Editing a nanobody against ribosomal protein bL21

The target is large ribosomal subunit protein bL21 from Bacteroidota, possibly a single domain of it: MYVIVEIAGFQYKVYQDRFVYIPRLKQKEGENVTFNRVLLLERSGDVTIGTPFIKKIQVIGKVLSHIKSDKIIVFKKKRRKGYQIKQGHRQKLTKLKIISINME

The starting nanobody, numbered sequentially rather than by an antibody scheme: QVQLQESGGGLVQAGGSLRLSCAASGSGFSIIFMGWYRQAPGKEREFVATIFSGGKIAYADSVKGRFTISRDNAKNTVYLQMNSLKPEDTAVYYCAVWALPYSVPGLVMVYWGQGTQVTVSS

Co-folded model of the target and the binder:
Amino acid sequence: MYVIVEIAGFQYKVYQDRFVYIPRLKQKEGENVTFNRVLLLERSGDVTIGTPFIKKIQVIGKVLSHIKSDKIIVFKKKRRKGYQIKQGHRQKLTKLKIISINME
Amino acid sequence: QVQLQESGGGLVQAGGSLRLSCAASGSGFSIIFMGWYRQAPGKEREFVATIFSGGKIAYADSVKGRFTISRDNAKNTVYLQMNSLKPEDTAVYYCAVWALPYSVPGLVMVYWGQGTQVTVSS
């Protein structure tokens, strides 16, 4: 079972008890965050598609850490800046653990 | 990167048929599903049909029984057969691919075609 959930303007395929790296959130490490913008649910081979969102589904995530990535993330097309980008421009990310996917 | 090539739009009389196609190419990703959306003037883009990599198919209620989505996995190509067309089906039809790039685990990217005009005259 997984869902596609919109977090911080981007879409993520998530499973319970797994991590995703997302754009940095304002919440502190250890805080839970609820996301209601669920676009798709896959369960036992059955797929439900939101129009645009599936009602009564919540994704609860826990902020594990805030980090800077060494990689260019697909979120934004990097503007060419020569050697300054090579010297350590890093995207601000949150490591988010998916605690639960709740269906009412 | 995903590159999309779509075709098949045009002008058709009510009751007629059209077949749209969309070929996806590129590397560095896996496809979750491919499908079709449409946008009529002054309206929001709406879901039409999708086919998932596992073969499951979903249709919008407004097109069930008239439209058929299919795919050619060897060519990463999706087709939309549109039968019994109505003036209400007039819109720009967009191919959409929902993909997982290998470079960012969990991120879903949506890629859109340029759009093809379908006009159904009465």

All structures and outcomes here are computed predictions, untested by experiment.

The first design changed the binder's Gly106 to Asn in CDR3, where the glycine made a backbone-to-backbone hydrogen bond with the target's Lys13. On this prediction, the edit would make binding stronger. Asn106 kept that bond, added another to the same lysine's backbone and packed against the target's Val20, while the pose shifted. A small polar side chain probably helped fasten the loop to the target's strand. This became the working design.

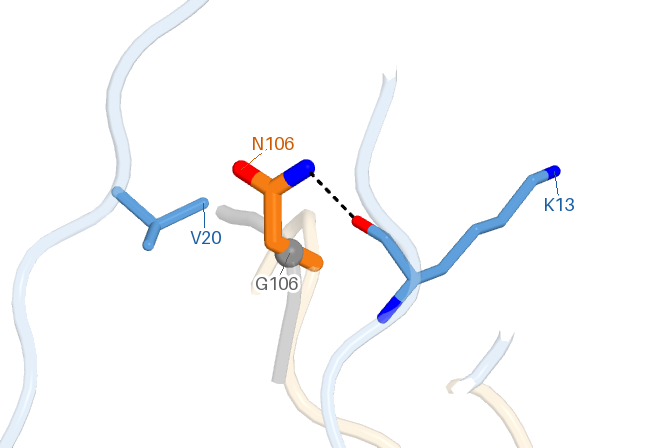
Gly106 to Asn near the target's Lys13 and Val20, with the old side chain gray, the new one orange and target residues blue. The close-ups each come from a single predicted structure, whose polar contacts are dashed; only those that persist from model to model count as bonds in the text.

Next came Tyr59 to His in CDR2 and Val108 to Leu in CDR3. The tyrosine grazed the target's Thr51, while the valine packed against its Ile4 and Gln11 and bonded backbone to backbone with Gln11. The predicted effect on binding was about neutral. Leu108 also reached the target's Lys13, but the binder's Ile32 lost touch with Ile4, perhaps an even trade. Neither edit was kept.

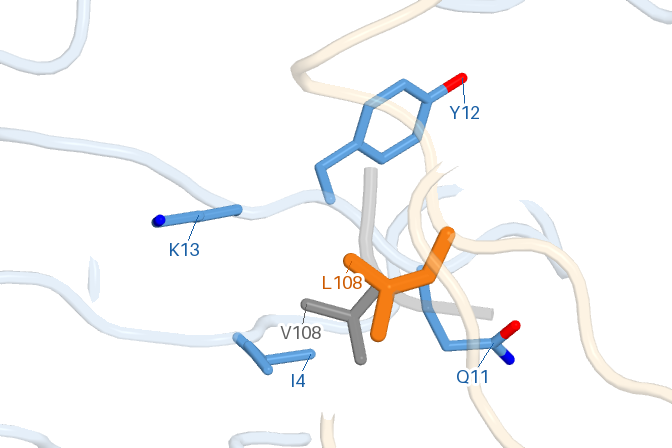
Val108 to Leu beside the target's Ile4, Gln11, Tyr12 and Lys13.

Another design paired Leu100 to Val with Val108 to Thr, both in CDR3. Leu100 only brushed the target's Lys13, whereas Val108 sat against its Ile4 and Gln11. The modelled grip loosened sharply, and the pair was dropped. No reliable pose emerged. Threonine has valine's shape but carries a hydroxyl, which may sit badly against Ile4, though either edit could have been responsible.

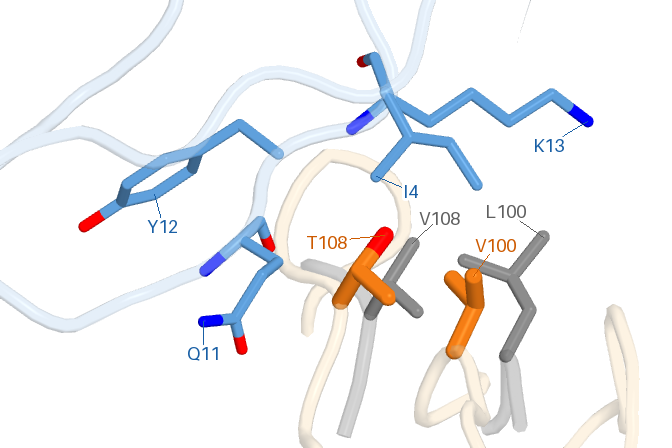
Val108 to Thr and Leu100 to Val, with the target's Ile4, Gln11, Tyr12 and Lys13.

Thr50 to Phe, Leu107 to Thr and Val110 to Ser were made together. Thr50 and Val110 lightly touched the target's Ile49 and Gln11 respectively, and Leu107 lay against its Phe10 and Tyr12. The combination was predicted to be strongly affinity-reducing and was discarded. The binder could not be placed with confidence. Taking a greasy side chain away from aromatic rings is one plausible cause, and crowding at position 50 is another.

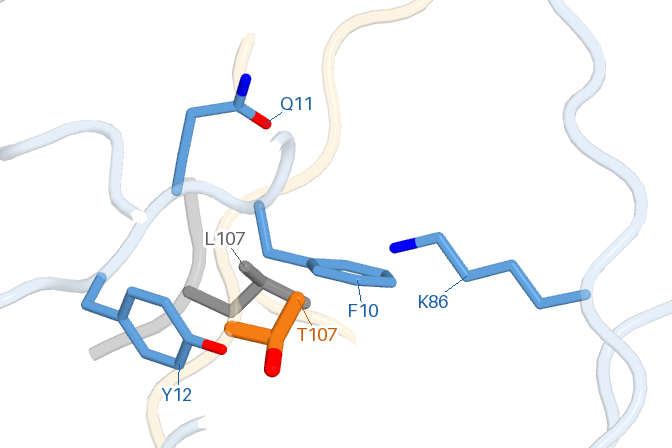
Leu107 to Thr, with the target's Phe10, Gln11, Tyr12 and Lys86.

In CDR2, Phe52 to Ile was combined with Ala58 to Tyr. Phe52 covered the target's Leu40, Val47 and Ile49, and Ala58 also met Ile49. With these edits, the binder was expected to bind about equally well. In a shifted pose, Ile52 retained only Val47, while Tyr58 packed on Val47 and Ile49 and hydrogen-bonded to the Val47 backbone. The larger residue may have compensated for the smaller. The working design stayed as it was.

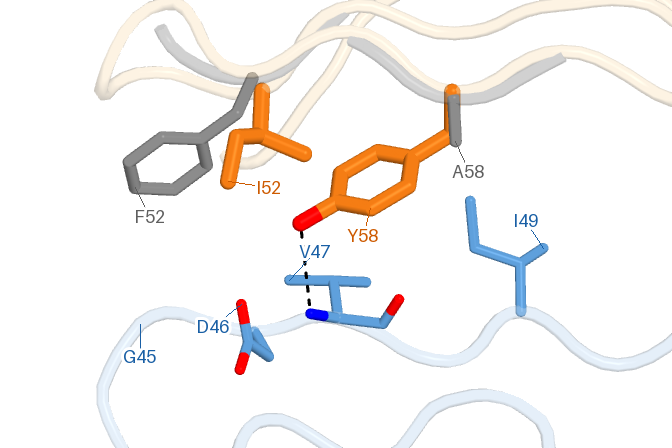
Ala58 to Tyr and Phe52 to Ile near the target's Gly45, Asp46, Val47 and Ile49, with the old binder laid onto the new pose.

Asn106 to Gly was then tried with Met109 to Leu. The asparagine held the target's Lys13 backbone and touched its Val20, while the methionine had no steady partner. On this prediction, the edits would weaken binding. The pose moved, Leu109 found no partner either, and Gly106 kept only the backbone-to-backbone bond. This mirrored the first design, suggesting that the asparagine side chain mattered, and both edits were rejected.

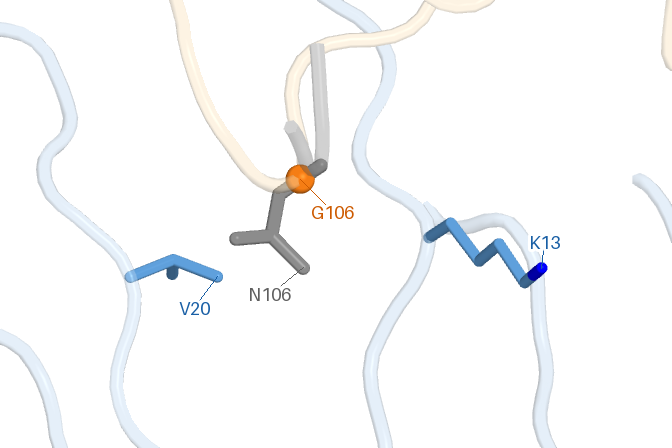
Asn106 to Gly beside the target's Lys13 and Val20.

The next design joined Phe52 to Leu with Val108 to Thr. Phe52 rested on the target's Leu40, Val47 and Ile49, and Val108 on its Ile4 and Gln11. The computed effect on binding was severely detrimental, so neither was retained. There was no trustworthy pose. Thr108 had now appeared in two such designs with different companions, strengthening the suspicion that this site dislikes a polar group.

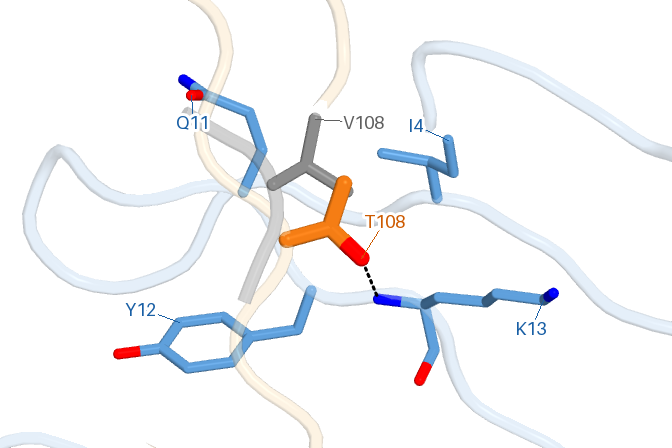
Val108 to Thr among the target's Ile4, Gln11, Tyr12 and Lys13.

Ala58 to Arg, Tyr59 to Met and Leu107 to Ile followed. Ala58 packed against the target's Ile49, Tyr59 skimmed its Thr51, and Leu107 leaned on its Phe10 and Tyr12. The predicted grip loosened greatly, and the set was abandoned. With no dependable pose, the cause remained open. Arginine would bring charge to a hydrophobic spot, and isoleucine, branching nearer the backbone, might fit the rings less well than leucine.

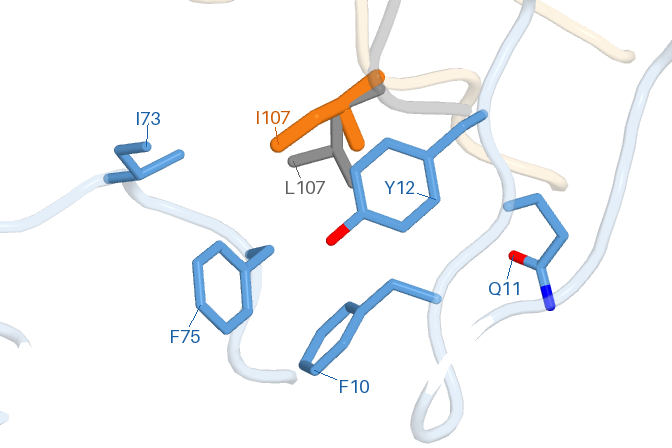
Leu107 to Ile, with the target's Phe10, Gln11, Tyr12, Ile73 and Phe75.

Phe52 to His was paired with Pro105 to Leu in CDR3. The phenylalanine touched the target's Leu40, Val47 and Ile49, and the proline made no lasting contact. The pair was predicted to be affinity-enhancing and entered the working design. His52 kept Leu40 and Val47 but lost Ile49, and Leu105 had no steady partner in this model, so the contacts did not explain the gain.

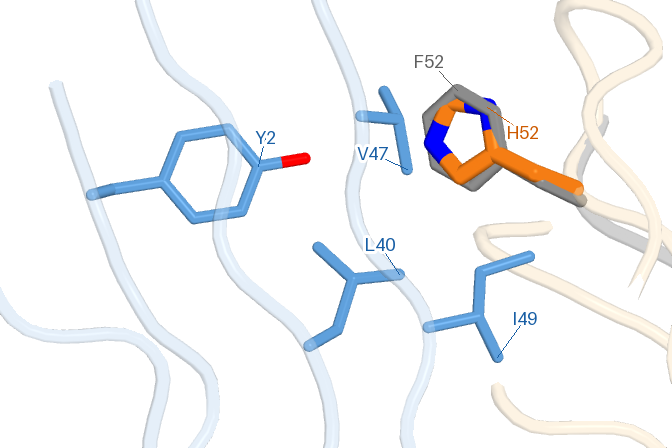
Phe52 to His, with the target's Tyr2, Leu40, Val47 and Ile49.

Then came Leu100 to Asp and Val108 to Ile. Leu100 lay at the edge of the target's Lys13, and Val108 packed on its Ile4 and Gln11. With both made, the binder was expected to bind better. Asp100 formed a salt bridge with Lys13, Ile108 extended its packing to that lysine while keeping the Gln11 backbone bond, and the binder's Leu107 reached the target's Phe75. Charge pairing and fuller packing could each have helped. Both edits were carried forward.

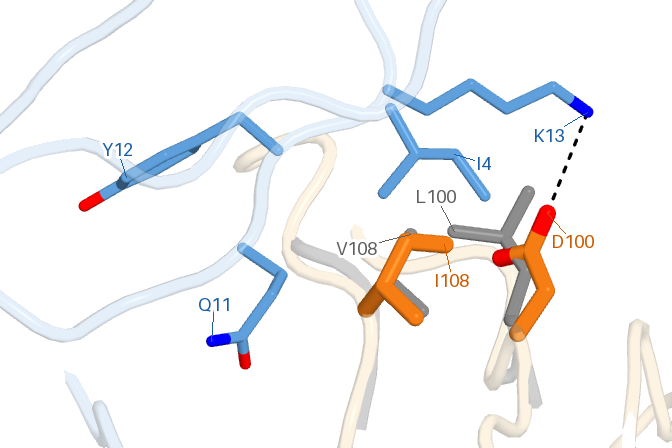
Val108 to Ile and Leu100 to Asp, with the target's Ile4, Gln11, Tyr12 and Lys13.

The following design made Lys56 to Asp in CDR2, Leu105 to Val and Ile108 to Met. In the working design, Lys56 formed a salt bridge with the target's Asp46, Leu105 now touched its Ile73, and Ile108 met its Ile4, Gln11 and Lys13. On this prediction, binding would be much weaker, and nothing was kept. No convincing pose was found. Facing Asp46 with another negative charge was a likely penalty, though both CDR3 edits could also have disturbed packing.

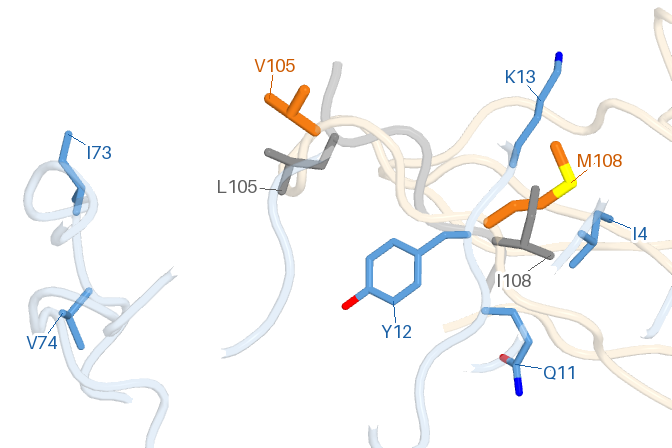
Ile108 to Met and Leu105 to Val, with the target's Ile4, Gln11, Tyr12, Lys13, Ile73 and Val74.

Met109 to His was tested alone, at a CDR3 position without steady target contact. Its predicted effect on binding was essentially neutral. The histidine found no partner either, presumably because this side chain lay outside the interface. The working design kept methionine.

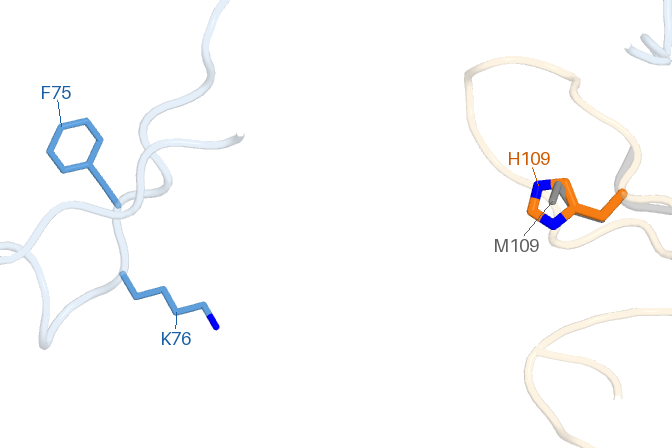
Met109 to His, with the target's Phe75 and Lys76.

Asn106 to Ser came with Ile108 to Pro. These residues bonded to the backbone of the target's Lys13 and Gln11 respectively, and also packed against the target. The modelled grip loosened drastically, leaving no credible pose, and the edits were dropped. Proline lacks a backbone amide hydrogen and resists strand geometry, so it may have broken the pairing with Gln11. The shorter serine could have contributed too.

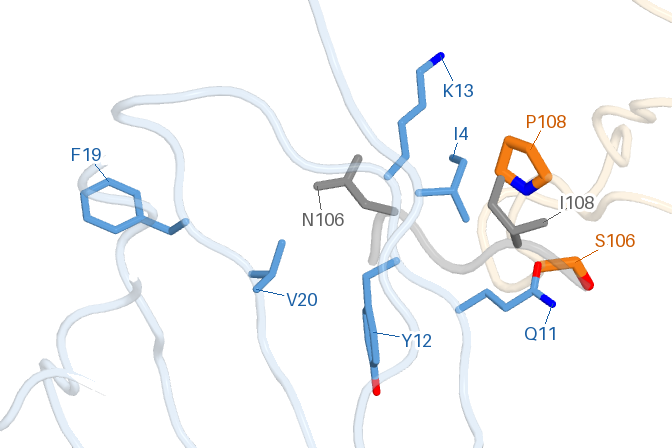
Ile108 to Pro and Asn106 to Ser, with the target's Ile4, Gln11, Tyr12, Lys13, Phe19 and Val20.

Lys56 to Trp, Leu105 to Met and Val110 to Tyr replaced residues that engaged the target's Asp46, Ile73 and Gln11, in that order. The set was computed to be heavily affinity-reducing and was rejected. The binder's placement was too uncertain to read contacts from. Tryptophan could not supply the salt bridge, and the new aromatic rings may have been too bulky.

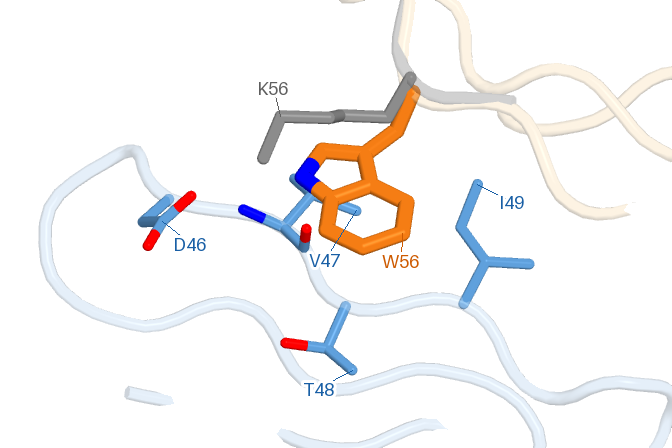
Lys56 to Trp near the target's Asp46, Val47, Thr48 and Ile49, with the variant laid onto the earlier design's pose.

Ile57 to Leu in CDR2 accompanied Leu107 to Tyr. Ile57 grazed the target's Ile49, while Leu107 nestled against its Phe10, Tyr12 and Phe75. With these edits, the binder was expected to bind worse. Leu57 behaved like its predecessor, but Tyr107 held only Tyr12, suggesting that a rigid ring fitted this aromatic cluster less well than leucine. Neither edit was adopted.

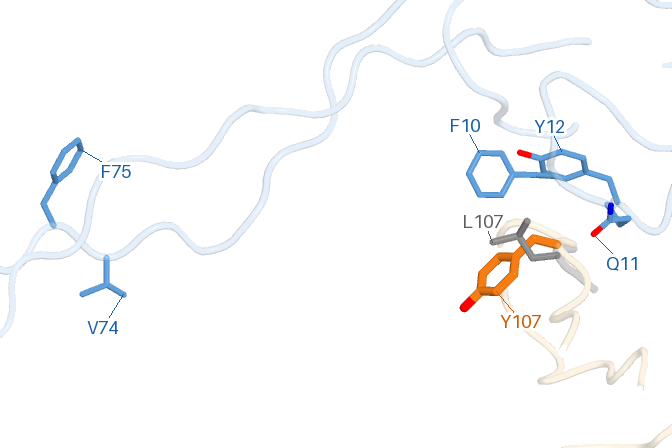
Leu107 to Tyr among the target's Phe10, Gln11, Tyr12, Val74 and Phe75.

Ile57 to Thr was made by itself, replacing a side chain that just brushed the target's Ile49. On this prediction, it would make little difference to binding. Threonine made the same glancing contact, so the position probably depended little on hydrophobicity. The working design was unchanged.

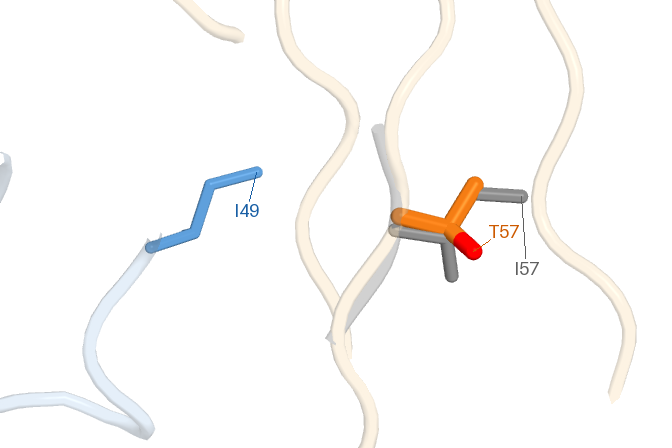
Ile57 to Thr beside the target's Ile49.

Another design combined Leu105 to Phe, Leu107 to Thr and Ile108 to Val. Leu105 touched the target's Ile73, Leu107 its aromatic cluster, and Ile108 its Ile4, Gln11 and Lys13. The predicted effect on binding was strongly detrimental. Phe105 and Val108 preserved their contacts, but Thr107 lost Phe10 and Phe75 and only skimmed Gln11 and Tyr12. That made the short, polar threonine the likeliest cause. The edits were discarded.

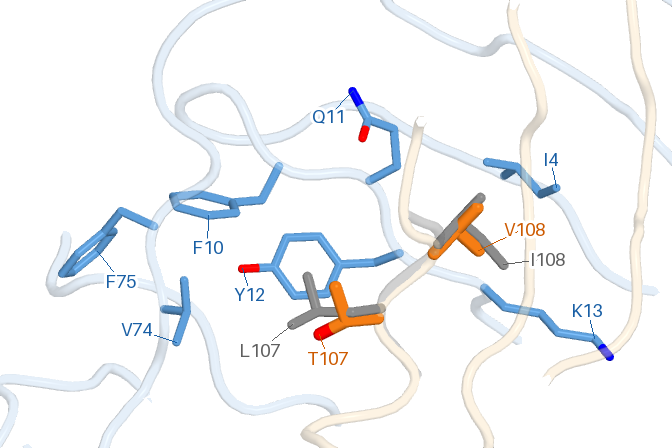
Ile108 to Val and Leu107 to Thr, with the target's Ile4, Phe10, Gln11, Tyr12, Lys13, Val74 and Phe75.

Phe33 to Leu in CDR1 was tried with Ile57 to Thr and Tyr59 to Gln. Phe33 packed against the target's Leu40, and the other two lightly touched its Ile49 and Thr51. The modelled grip tightened, and all three joined the working design. Leu33 reached both Leu40 and Ile49, and the binder's Lys56 gained the target's Val47, although Leu107 lost Phe75. Thr57, neutral alone, and Gln59 stayed peripheral, so a better fit at 33 was a plausible but unproven explanation.

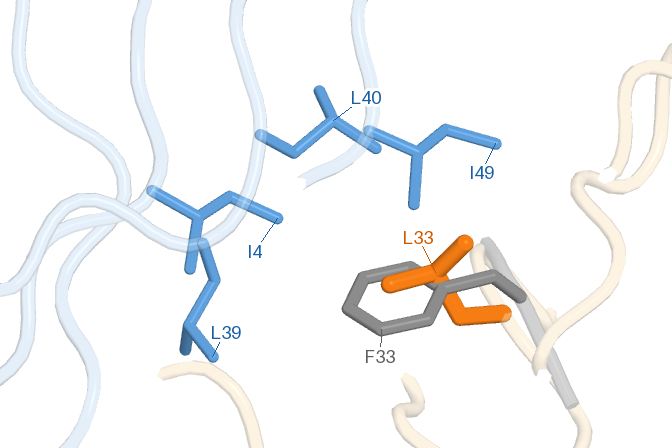
Phe33 to Leu, with the target's Ile4, Leu39, Leu40 and Ile49.

Thr50 to Ser was paired with Val110 to Ile. The threonine grazed the target's Ile49, and the valine packed on its Gln11. The pair was predicted to be affinity-reducing and was left out. Both replacements kept their contacts, and the binder's Lys56 lost its packing on the target's Val47, a small change that did not clearly account for the result.

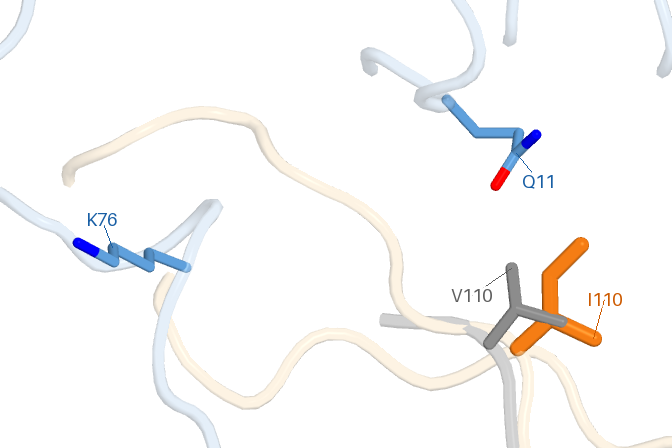
Val110 to Ile, with the target's Gln11 and Lys76.

The best design overall carried Leu33, His52, Thr57, Gln59, Asp100, Leu105, Asn106 and Ile108. It had a confidently modelled interface and was predicted to bind far better than the start: QVQLQESGGGLVQAGGSLRLSCAASGSGFSIILMGWYRQAPGKEREFVATIHSGGKTAQADSVKGRFTISRDNAKNTVYLQMNSLKPEDTAVYYCAVWADPYSVLNLIMVYWGQGTQVTVSS

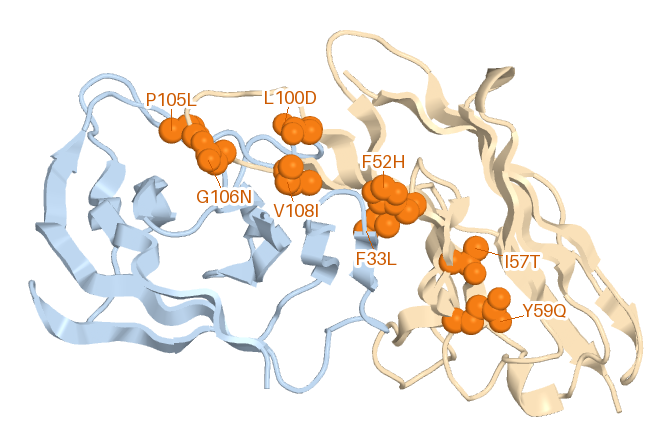
The final complex, with the target pale blue, the binder pale orange and side chains that differ from the start as orange spheres.

For this target, the predictions favor a CDR3 that pairs backbone to backbone with its Gln11 and Lys13. On the binder, they favor asparagine at 106 for extra hydrogen bonding, leucine at 107 against the target's Phe10 and Tyr12, and a branched hydrophobic residue at 108, such as isoleucine, against its Ile4. Aspartate at 100 complements the target's Lys13, while Leu105 and Val110 pack on its Ile73 and Gln11.

The predictions also favor covering the target's hydrophobic Leu40, Val47 and Ile49, which the binder did with Leu33, His52, Lys56 and Ala58, flanked by Ile32 on the target's Ile4 and framework Phe47 on its Thr51 and Pro52. Binder positions 57, 59 and 109 appeared more forgiving. The choices to avoid, though all were tested alongside other edits, were threonine, isoleucine or tyrosine at 107, threonine, methionine or proline at 108, glycine or serine at 106, and aspartate or tryptophan at 56.